User: The target is a DUF6504 domain-containing protein from Streptosporangiaceae, and the binder is an antibody Fv.

Target: MRRYDEPATVHTDDNEQPTRFTAWGRDYAIAEILGPHWEEVLPWWTGEHAGQSLEERTVRHYRVRANGRQKSAVVELVQTGEEWRVVAVED

Starting design: VH: QVQLVQSGAEVKKPGASVKVSCKASGYNSDIKRIHWVRQAPGQGLEWMGRIASFGGLTKYAPRLQDRVTMTRDTSTSTVYMELSSLRSEDTAVYYCARGLNSPDDYWGQGTTVTVSS VL: DVVMTQSPLSLPVTLGQPASISCKSSQSVETSLGYIYVNWFQQRPGQSPRRLIYENSNRASGVPDRFSGSGSGTDFTLKISRVEAEDVGVYYCMQSYTPLLTFGQGTRLEIK

Predicted starting complex, target first:
Amino acid sequence: MRRYDEPATVHTDDNEQPTRFTAWGRDYAIAEILGPHWEEVLPWWTGEHAGQSLEERTVRHYRVRANGRQKSAVVELVQTGEEWRVVAVED
Amino acid sequence: QVQLVQSGAEVKKPGASVKVSCKASGYNSDIKRIHWVRQAPGQGLEWMGRIASFGGLTKYAPRLQDRVTMTRDTSTSTVYMELSSLRSEDTAVYYCARGLNSPDDYWGQGTTVTVSS
Amino acid sequence: DVVMTQSPLSLPVTLGQPASISCKSSQSVETSLGYIYVNWFQQRPGQSPRRLIYENSNRASGVPDRFSGSGSGTDFTLKISRVEAEDVGVYYCMQSYTPLLTFGQGTRLEIK
Repeated sequence: MRRYDEPATVHTDDNEQPTRFTAWGRDYAIAEILGPHWEEVLPWWTGEHAGQSLEERTVRHYRVRANGRQKSAVVELVQTGEEWRVVAVED
Repeated sequence: QVQLVQSGAEVKKPGASVKVSCKASGYNSDIKRIHWVRQAPGQGLEWMGRIASFGGLTKYAPRLQDRVTMTRDTSTSTVYMELSSLRSEDTAVYYCARGLNSPDDYWGQGTTVTVSS
Repeated sequence: DVVMTQSPLSLPVTLGQPASISCKSSQSVETSLGYIYVNWFQQRPGQSPRRLIYENSNRASGVPDRFSGSGSGTDFTLKISRVEAEDVGVYYCMQSYTPLLTFGQGTRLEIK
């Protein structure tokens, strides 16, 4: 497993599940979401998050099978608010 | 099986605000991503924005973002669209819709908003 | 933002004849993997809109097979192989490639 902090542009369906993303300048289709997403809530008592709603402080983790043009990989996507990042790729 | 039922027709004066409700009922009536689309008399469809199924996150059409607010009440499976500083050009039928990013779509019956002096 | 331009805006058609509606996007609405995010909607008189086509060429549930979508790049087409009286209404293309959904201006289909 390799770890990253790569910005991603992610499109979601009407259930807010990711369906495709762009990272490293390349497009990926999500063939499968592997198990349920996982959530954590960021601390409201720190200056970084003061005044944010519960929704703005909720971080969602998705483990997905991503298909690129030539290869596929299992990728962990993380959503915080409207921002998404790739945080891991499984070898 | 899911039905989107909107609030009734409204008549407003210029400068007022209007708030239209959209309630999901039937099987799986939980709030999903809801879009709002309006249609002025004799005109085409204009996408106004959407509100996420969770997180309260919104995205609005740039033309309207200064005047539109979308909210939800998860306890009643109801989404609201509020448009402020109404003008005569805002006279339209307002639709809520779900499934615009999916193969199957569901639309409310529409709410007529008339803005007249 | 992505502009969807339809032509013609008015389409009189004889019953039983084919109809064709064009939609052009101001930029690509296709991924590098070949997914095309073009949708077609029908609005019958006095009714809410209904999706006919998603992802350029797939019919939504319950849509008759006389409706088909096609296209690539920035040029997309909705075809009706044989127009029936119930097909009277306005047809819209819509792109869902970007988070800001945009509709074409509509094509009014009439029986002449």

How does this design sit on the target?

Model: Heavy Lys32, Arg33 and Ser102 hydrogen-bond to the target stretch from Thr12 to Asn15, while heavy Phe54 lies against target Glu16 and Arg60. Light Leu33 covers target Asp27 to Ala29, and light Tyr37 meets target Arg20. Numbering is sequential along each chain, without an antibody scheme. Every structure and outcome here is computed rather than measured.

User: Is light Tyr37 to Gln better, worse or the same for binding, compared with the start?

Model: Far worse, by prediction. The tyrosine rests against target Arg20 and hydrogen-bonds to it. Glutamine is shorter and has no ring, so it probably cannot do both, though the variant has no reliable pose to inspect.

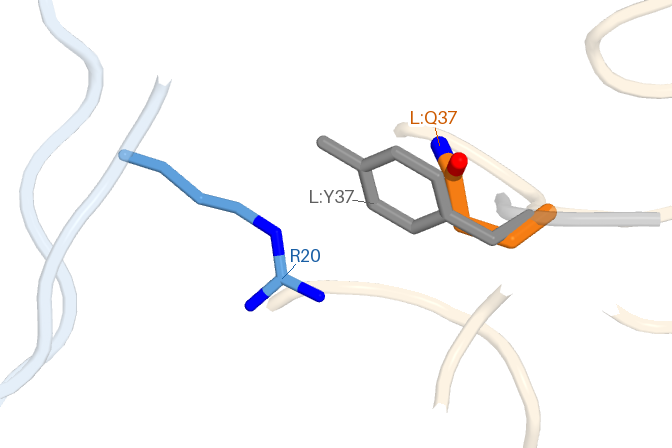
Light Tyr37 to Gln beside target Arg20, with the old side chain gray, the new one orange and the target blue. These views use one predicted model apiece and draw its polar contacts as dashes; the text counts only contacts that most of the models share.

User: How does heavy Leu57 to Gln, with heavy Gly99 to Arg, affect complex formation?

Model: It is predicted to be strongly disfavored. The leucine lies against target Gly81 and Glu82, and the glycine grazes target Asp14. The variant cannot be placed with confidence. Lost packing or crowding by arginine could be responsible, but this trial cannot separate them.

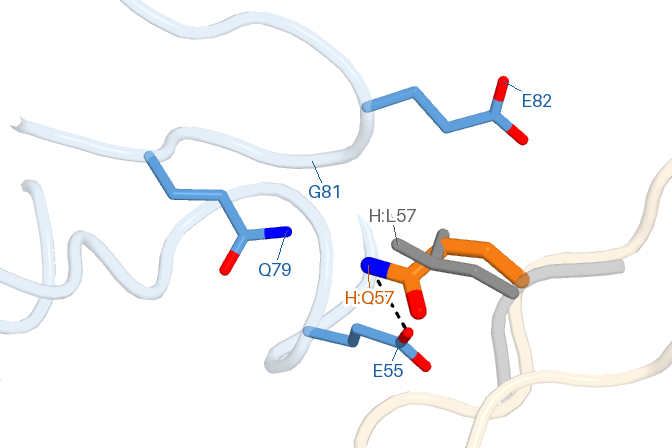
Heavy Leu57 to Gln, with target Gln79, Gly81 and Glu82.

User: Rank heavy Ser102 to Asp against the running best.

Model: They look equivalent in predicted binding. Serine hydrogen-bonds to target Asp14. Aspartate bonds to that residue's backbone but brings negative charge near target Asp13 and Asp14. A new salt bridge from heavy Arg33 to target Asp14 may offset the repulsion. The mutation is not kept.

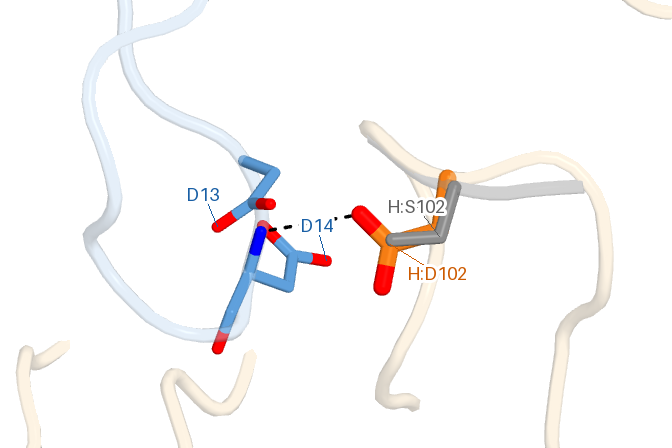
Heavy Ser102 to Asp, with target Asp13 and Asp14.

User: True or false: with heavy Ala52 to Leu and light Pro99 to Asp, the binder no longer binds as well as the running best.

Model: False; it is predicted to bind better, and both mutations carry forward. Leucine sits against target Glu16 as alanine does, while aspartate brushes target His11, where proline has no lasting contact. Heavy Phe54 gains packing against target Thr58 and Gln79, although heavy Arg33 loses its salt bridge to target Glu16. The larger leucine may reseat its loop, but neither mutation can be credited alone.

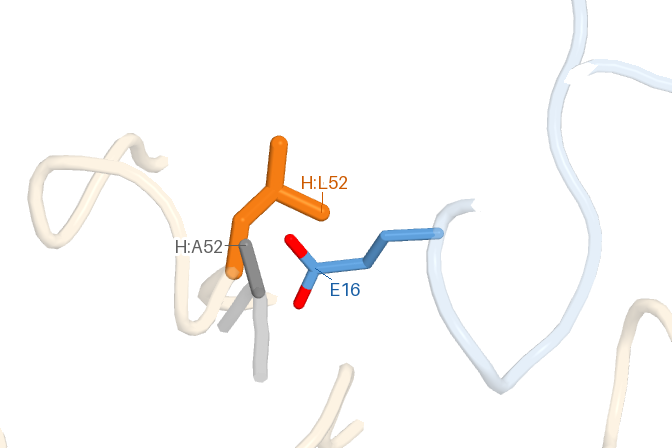
Heavy Ala52 to Leu, with target Glu16.

User: Is heavy Leu57 to Ile, with heavy Asn101 to Gln, better, worse or the same?

Model: About the same in the prediction, so neither is kept. Isoleucine preserves the packing against target Gly81 and Glu82, and glutamine, like asparagine, only skims target Thr12 and Asp13. These conservative changes seem tolerated, even though heavy Arg50 loses a salt bridge to target Glu82.

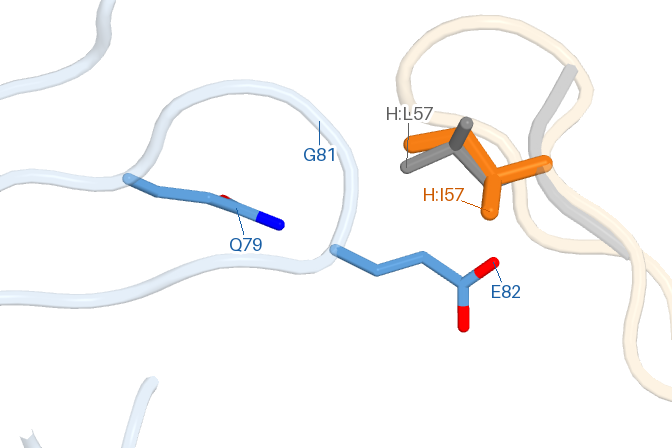
Heavy Leu57 to Ile, with target Gln79, Gly81 and Glu82.

User: Predict the effect of heavy Lys32 to Asn on complex formation.

Model: It is predicted to be essentially unaffected, and lysine stays. Lysine lies against target Asp14 and Asn15; asparagine keeps the first contact and hydrogen-bonds to the second residue. A positive charge therefore seems unnecessary here.

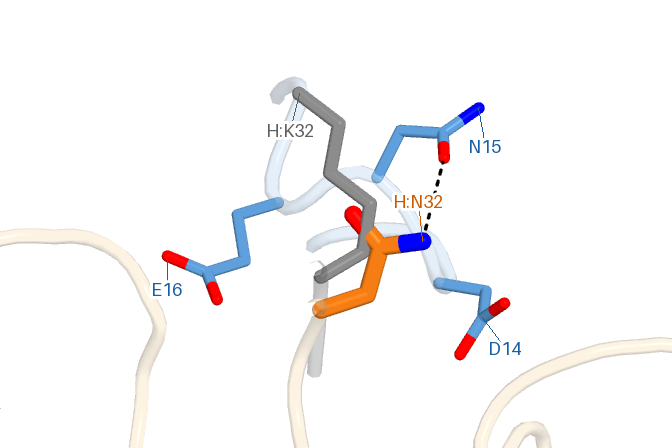
Heavy Lys32 to Asn, with target Asp14, Asn15 and Glu16.

User: Which binds more strongly, the running best or heavy Gly55 to Tyr with light Asp99 to Leu?

Model: The running best, by a wide predicted margin. The glycine only just reaches target Glu55, and the aspartate target His11. No dependable pose emerges for the variant. Tyrosine may strain the heavy-chain loop, or leucine may suit a polar spot poorly.

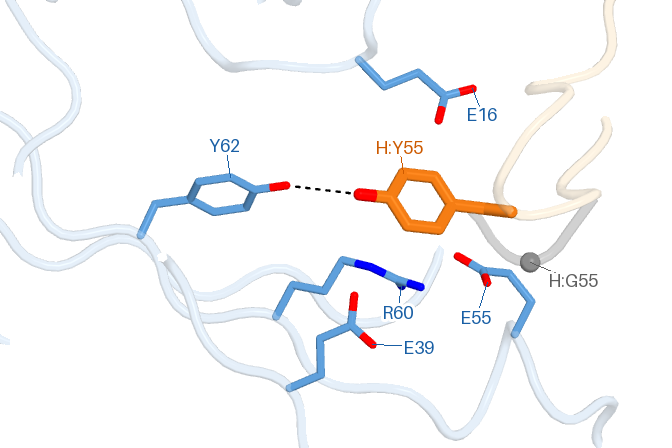
Heavy Gly55 to Tyr, with target Glu16, Glu55 and Arg60.

User: True or false: heavy Phe54 to Thr weakens binding.

Model: True, it is expected to bind less well. The ring spans target Thr58, Arg60 and Gln79. Threonine adds a hydrogen bond to target Glu16 but retains only Arg60 among those packing partners. The polar bond apparently cannot replace the ring's broad coverage.

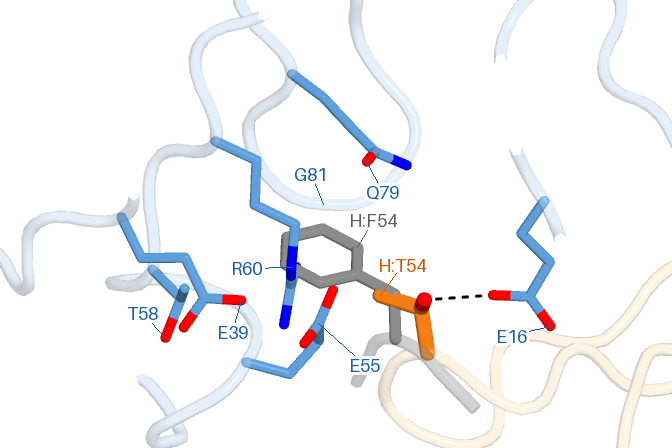
Heavy Phe54 to Thr, with target Glu16, Thr58, Arg60 and Gln79.

User: Is heavy Gly55 to Arg better, worse or the same?

Model: It is computed to be far worse. Arginine might seem a natural partner for target Glu55, which glycine grazes, yet the variant has no trustworthy pose. Together with the tyrosine trial, this suggests that the loop needs glycine's small size or backbone freedom.

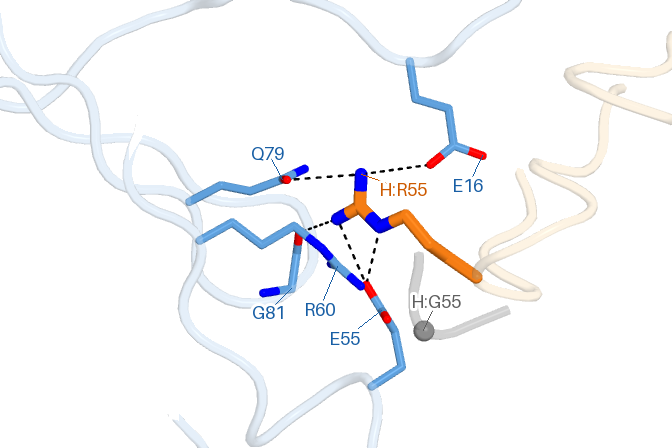
Heavy Gly55 to Arg, with target Glu16, Glu55 and Arg60.

User: What does heavy Arg33 to Tyr do to complex formation?

Model: It is predicted to be heavily disfavored. Arginine lies against target Thr12 and hydrogen-bonds to both its side chain and backbone, while its own backbone bonds to target Glu16. The variant's placement is uncertain, but a rigid ring with one hydroxyl probably cannot replace arginine's long reach and multiple donors.

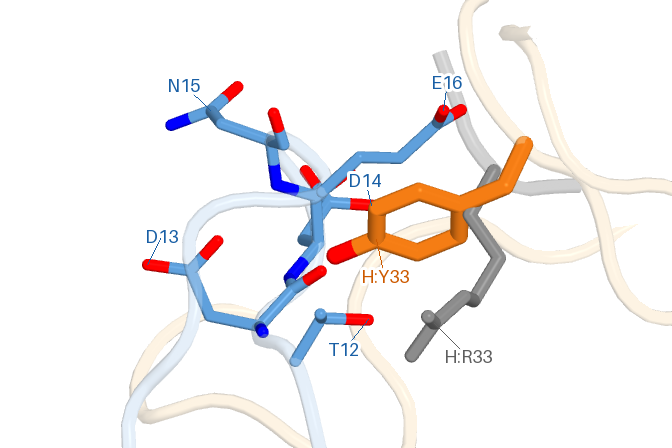
Heavy Arg33 to Tyr, laid onto the earlier design's pose, with target Thr12 through Glu16.

User: Rank light Asn56 to Gly against the running best.

Model: The variant appears stronger in the prediction and becomes the running best. Neither residue has a steady contact with the target, so direct contacts do not explain this. Elsewhere, light Tyr35 gains packing against target Arg20, and light Tyr37 and Tyr97 gain contacts with target His11, while heavy Arg33 loses its bond to the target Thr12 backbone. Glycine may let the neighboring loops settle differently.

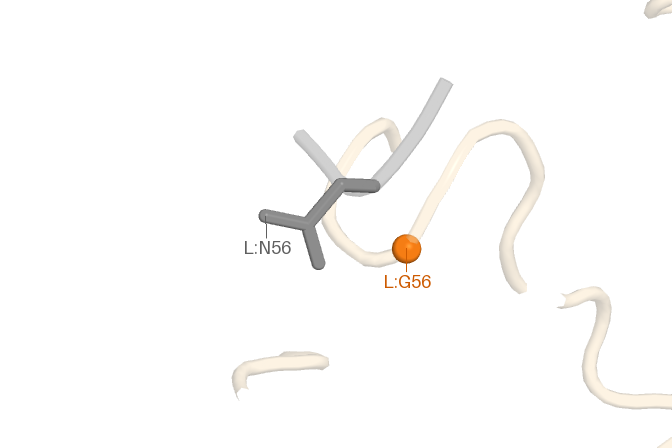
Light Asn56 to Gly, with no target residue near enough to draw.

User: True or false: heavy Arg98 to Leu, with light Ser96 to Arg, weakens binding.

Model: True, predicted binding is far weaker. Heavy Arg98 forms a salt bridge with target Asp14, which leucine hardly reaches. At light position 96, serine skims target His11, and arginine adds only a glancing contact with target Thr12. The lost charge pair is a plausible cause, despite new backbone bonds to target Asp14, but neither mutation is tested alone.

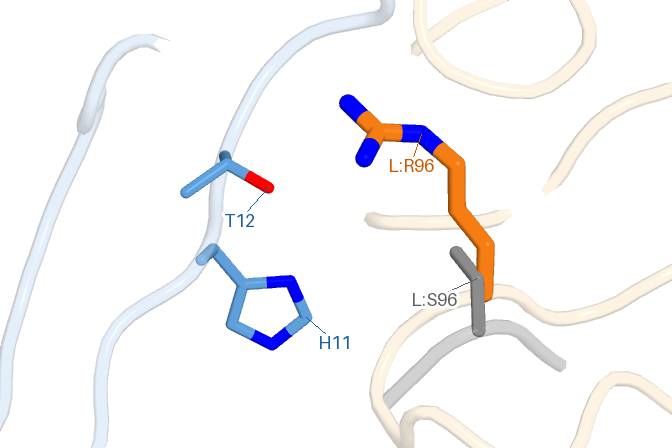
Light Ser96 to Arg, with target His11 and Thr12.

User: Is heavy Thr58 to Phe better, worse or the same?

Model: Worse, by prediction. Both residues merely brush target Glu82, so the contacts leave the drop unexplained. The ring might disturb the binder's own structure.

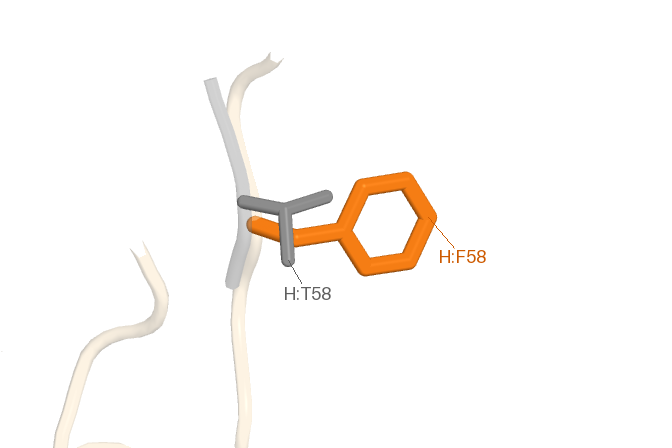
Heavy Thr58 to Phe, with no target residue near enough to draw.

User: Predict the effect of light Thr31 to Asp on complex formation.

Model: It is predicted to be favored, and the mutation is kept. Both residues rest against target Asp27, but aspartate adds a salt bridge to target Arg20, which seems to outweigh the like charge of Asp27. Heavy Arg33 also regains its bond to the target Thr12 backbone.

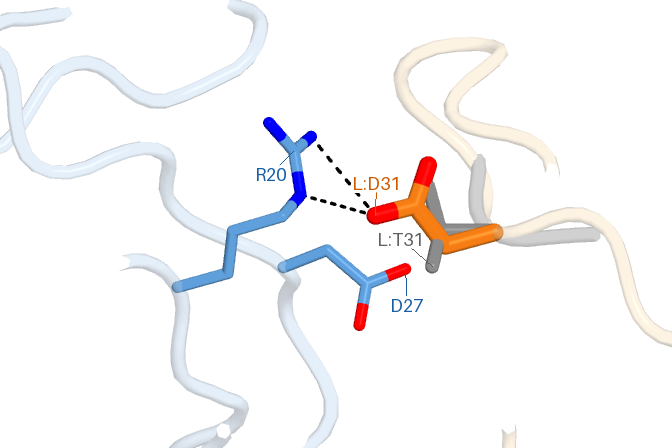
Light Thr31 to Asp, with target Arg20 and Asp27.

User: Which binds more strongly, light Tyr35 to Arg or the running best?

Model: The running best is predicted to bind far more strongly. Tyrosine lies against target Arg20, whereas arginine bonds to the backbone of target Thr19 and Ile30. The pose shifts, and heavy Lys32 and Arg50 lose their bonds to target Asn15 and Glu82, respectively. Replacing a ring with a positive charge beside target Arg20 may drive that movement.

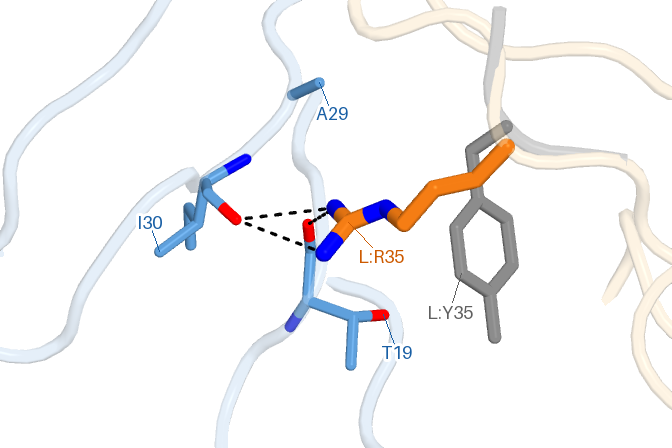
Light Tyr35 to Arg, with the old binder laid onto the new pose, beside target Thr19, Ala29 and Ile30.

User: Which design is best overall?

Model: The one carrying heavy Ala52 to Leu and light Thr31 to Asp, Asn56 to Gly and Pro99 to Asp. It is predicted to bind far better than the start, with a confidently modelled interface.

Final design: VH: QVQLVQSGAEVKKPGASVKVSCKASGYNSDIKRIHWVRQAPGQGLEWMGRILSFGGLTKYAPRLQDRVTMTRDTSTSTVYMELSSLRSEDTAVYYCARGLNSPDDYWGQGTTVTVSS VL: DVVMTQSPLSLPVTLGQPASISCKSSQSVEDSLGYIYVNWFQQRPGQSPRRLIYEGSNRASGVPDRFSGSGSGTDFTLKISRVEAEDVGVYYCMQSYTDLLTFGQGTRLEIK

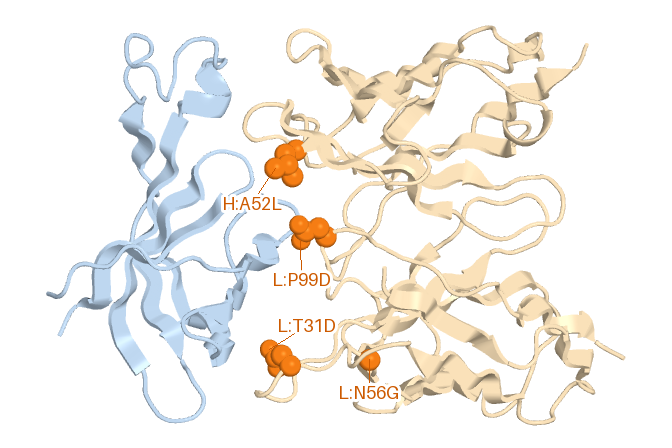
The final complex, with the target pale blue, the binder pale orange and side chains that differ from the start as orange spheres.

User: What does this target want from a binder?

Model: On the heavy chain, the predictions favor Arg33 donating hydrogen bonds to target Thr12, and a broad ring at position 54 across target Thr58, Arg60 and Gln79. Heavy Arg98 and Arg50 pair with target Asp14 and Glu82, though their individual worth is untested. On the light chain, they favor surrounding target Arg20 with an acid at 31 and tyrosines at 35 and 37, with glycine at 56 away from the interface. Heavy Leu52 and light Asp99 are supported only as a pair.

Heavy positions 32, 57, 101 and 102 tolerate some replacements of similar size or polarity. The predictions argue against bulk at heavy 55 or 58, against trading the contact rings for non-aromatic polar side chains, and against adding arginine merely because a target acid is nearby.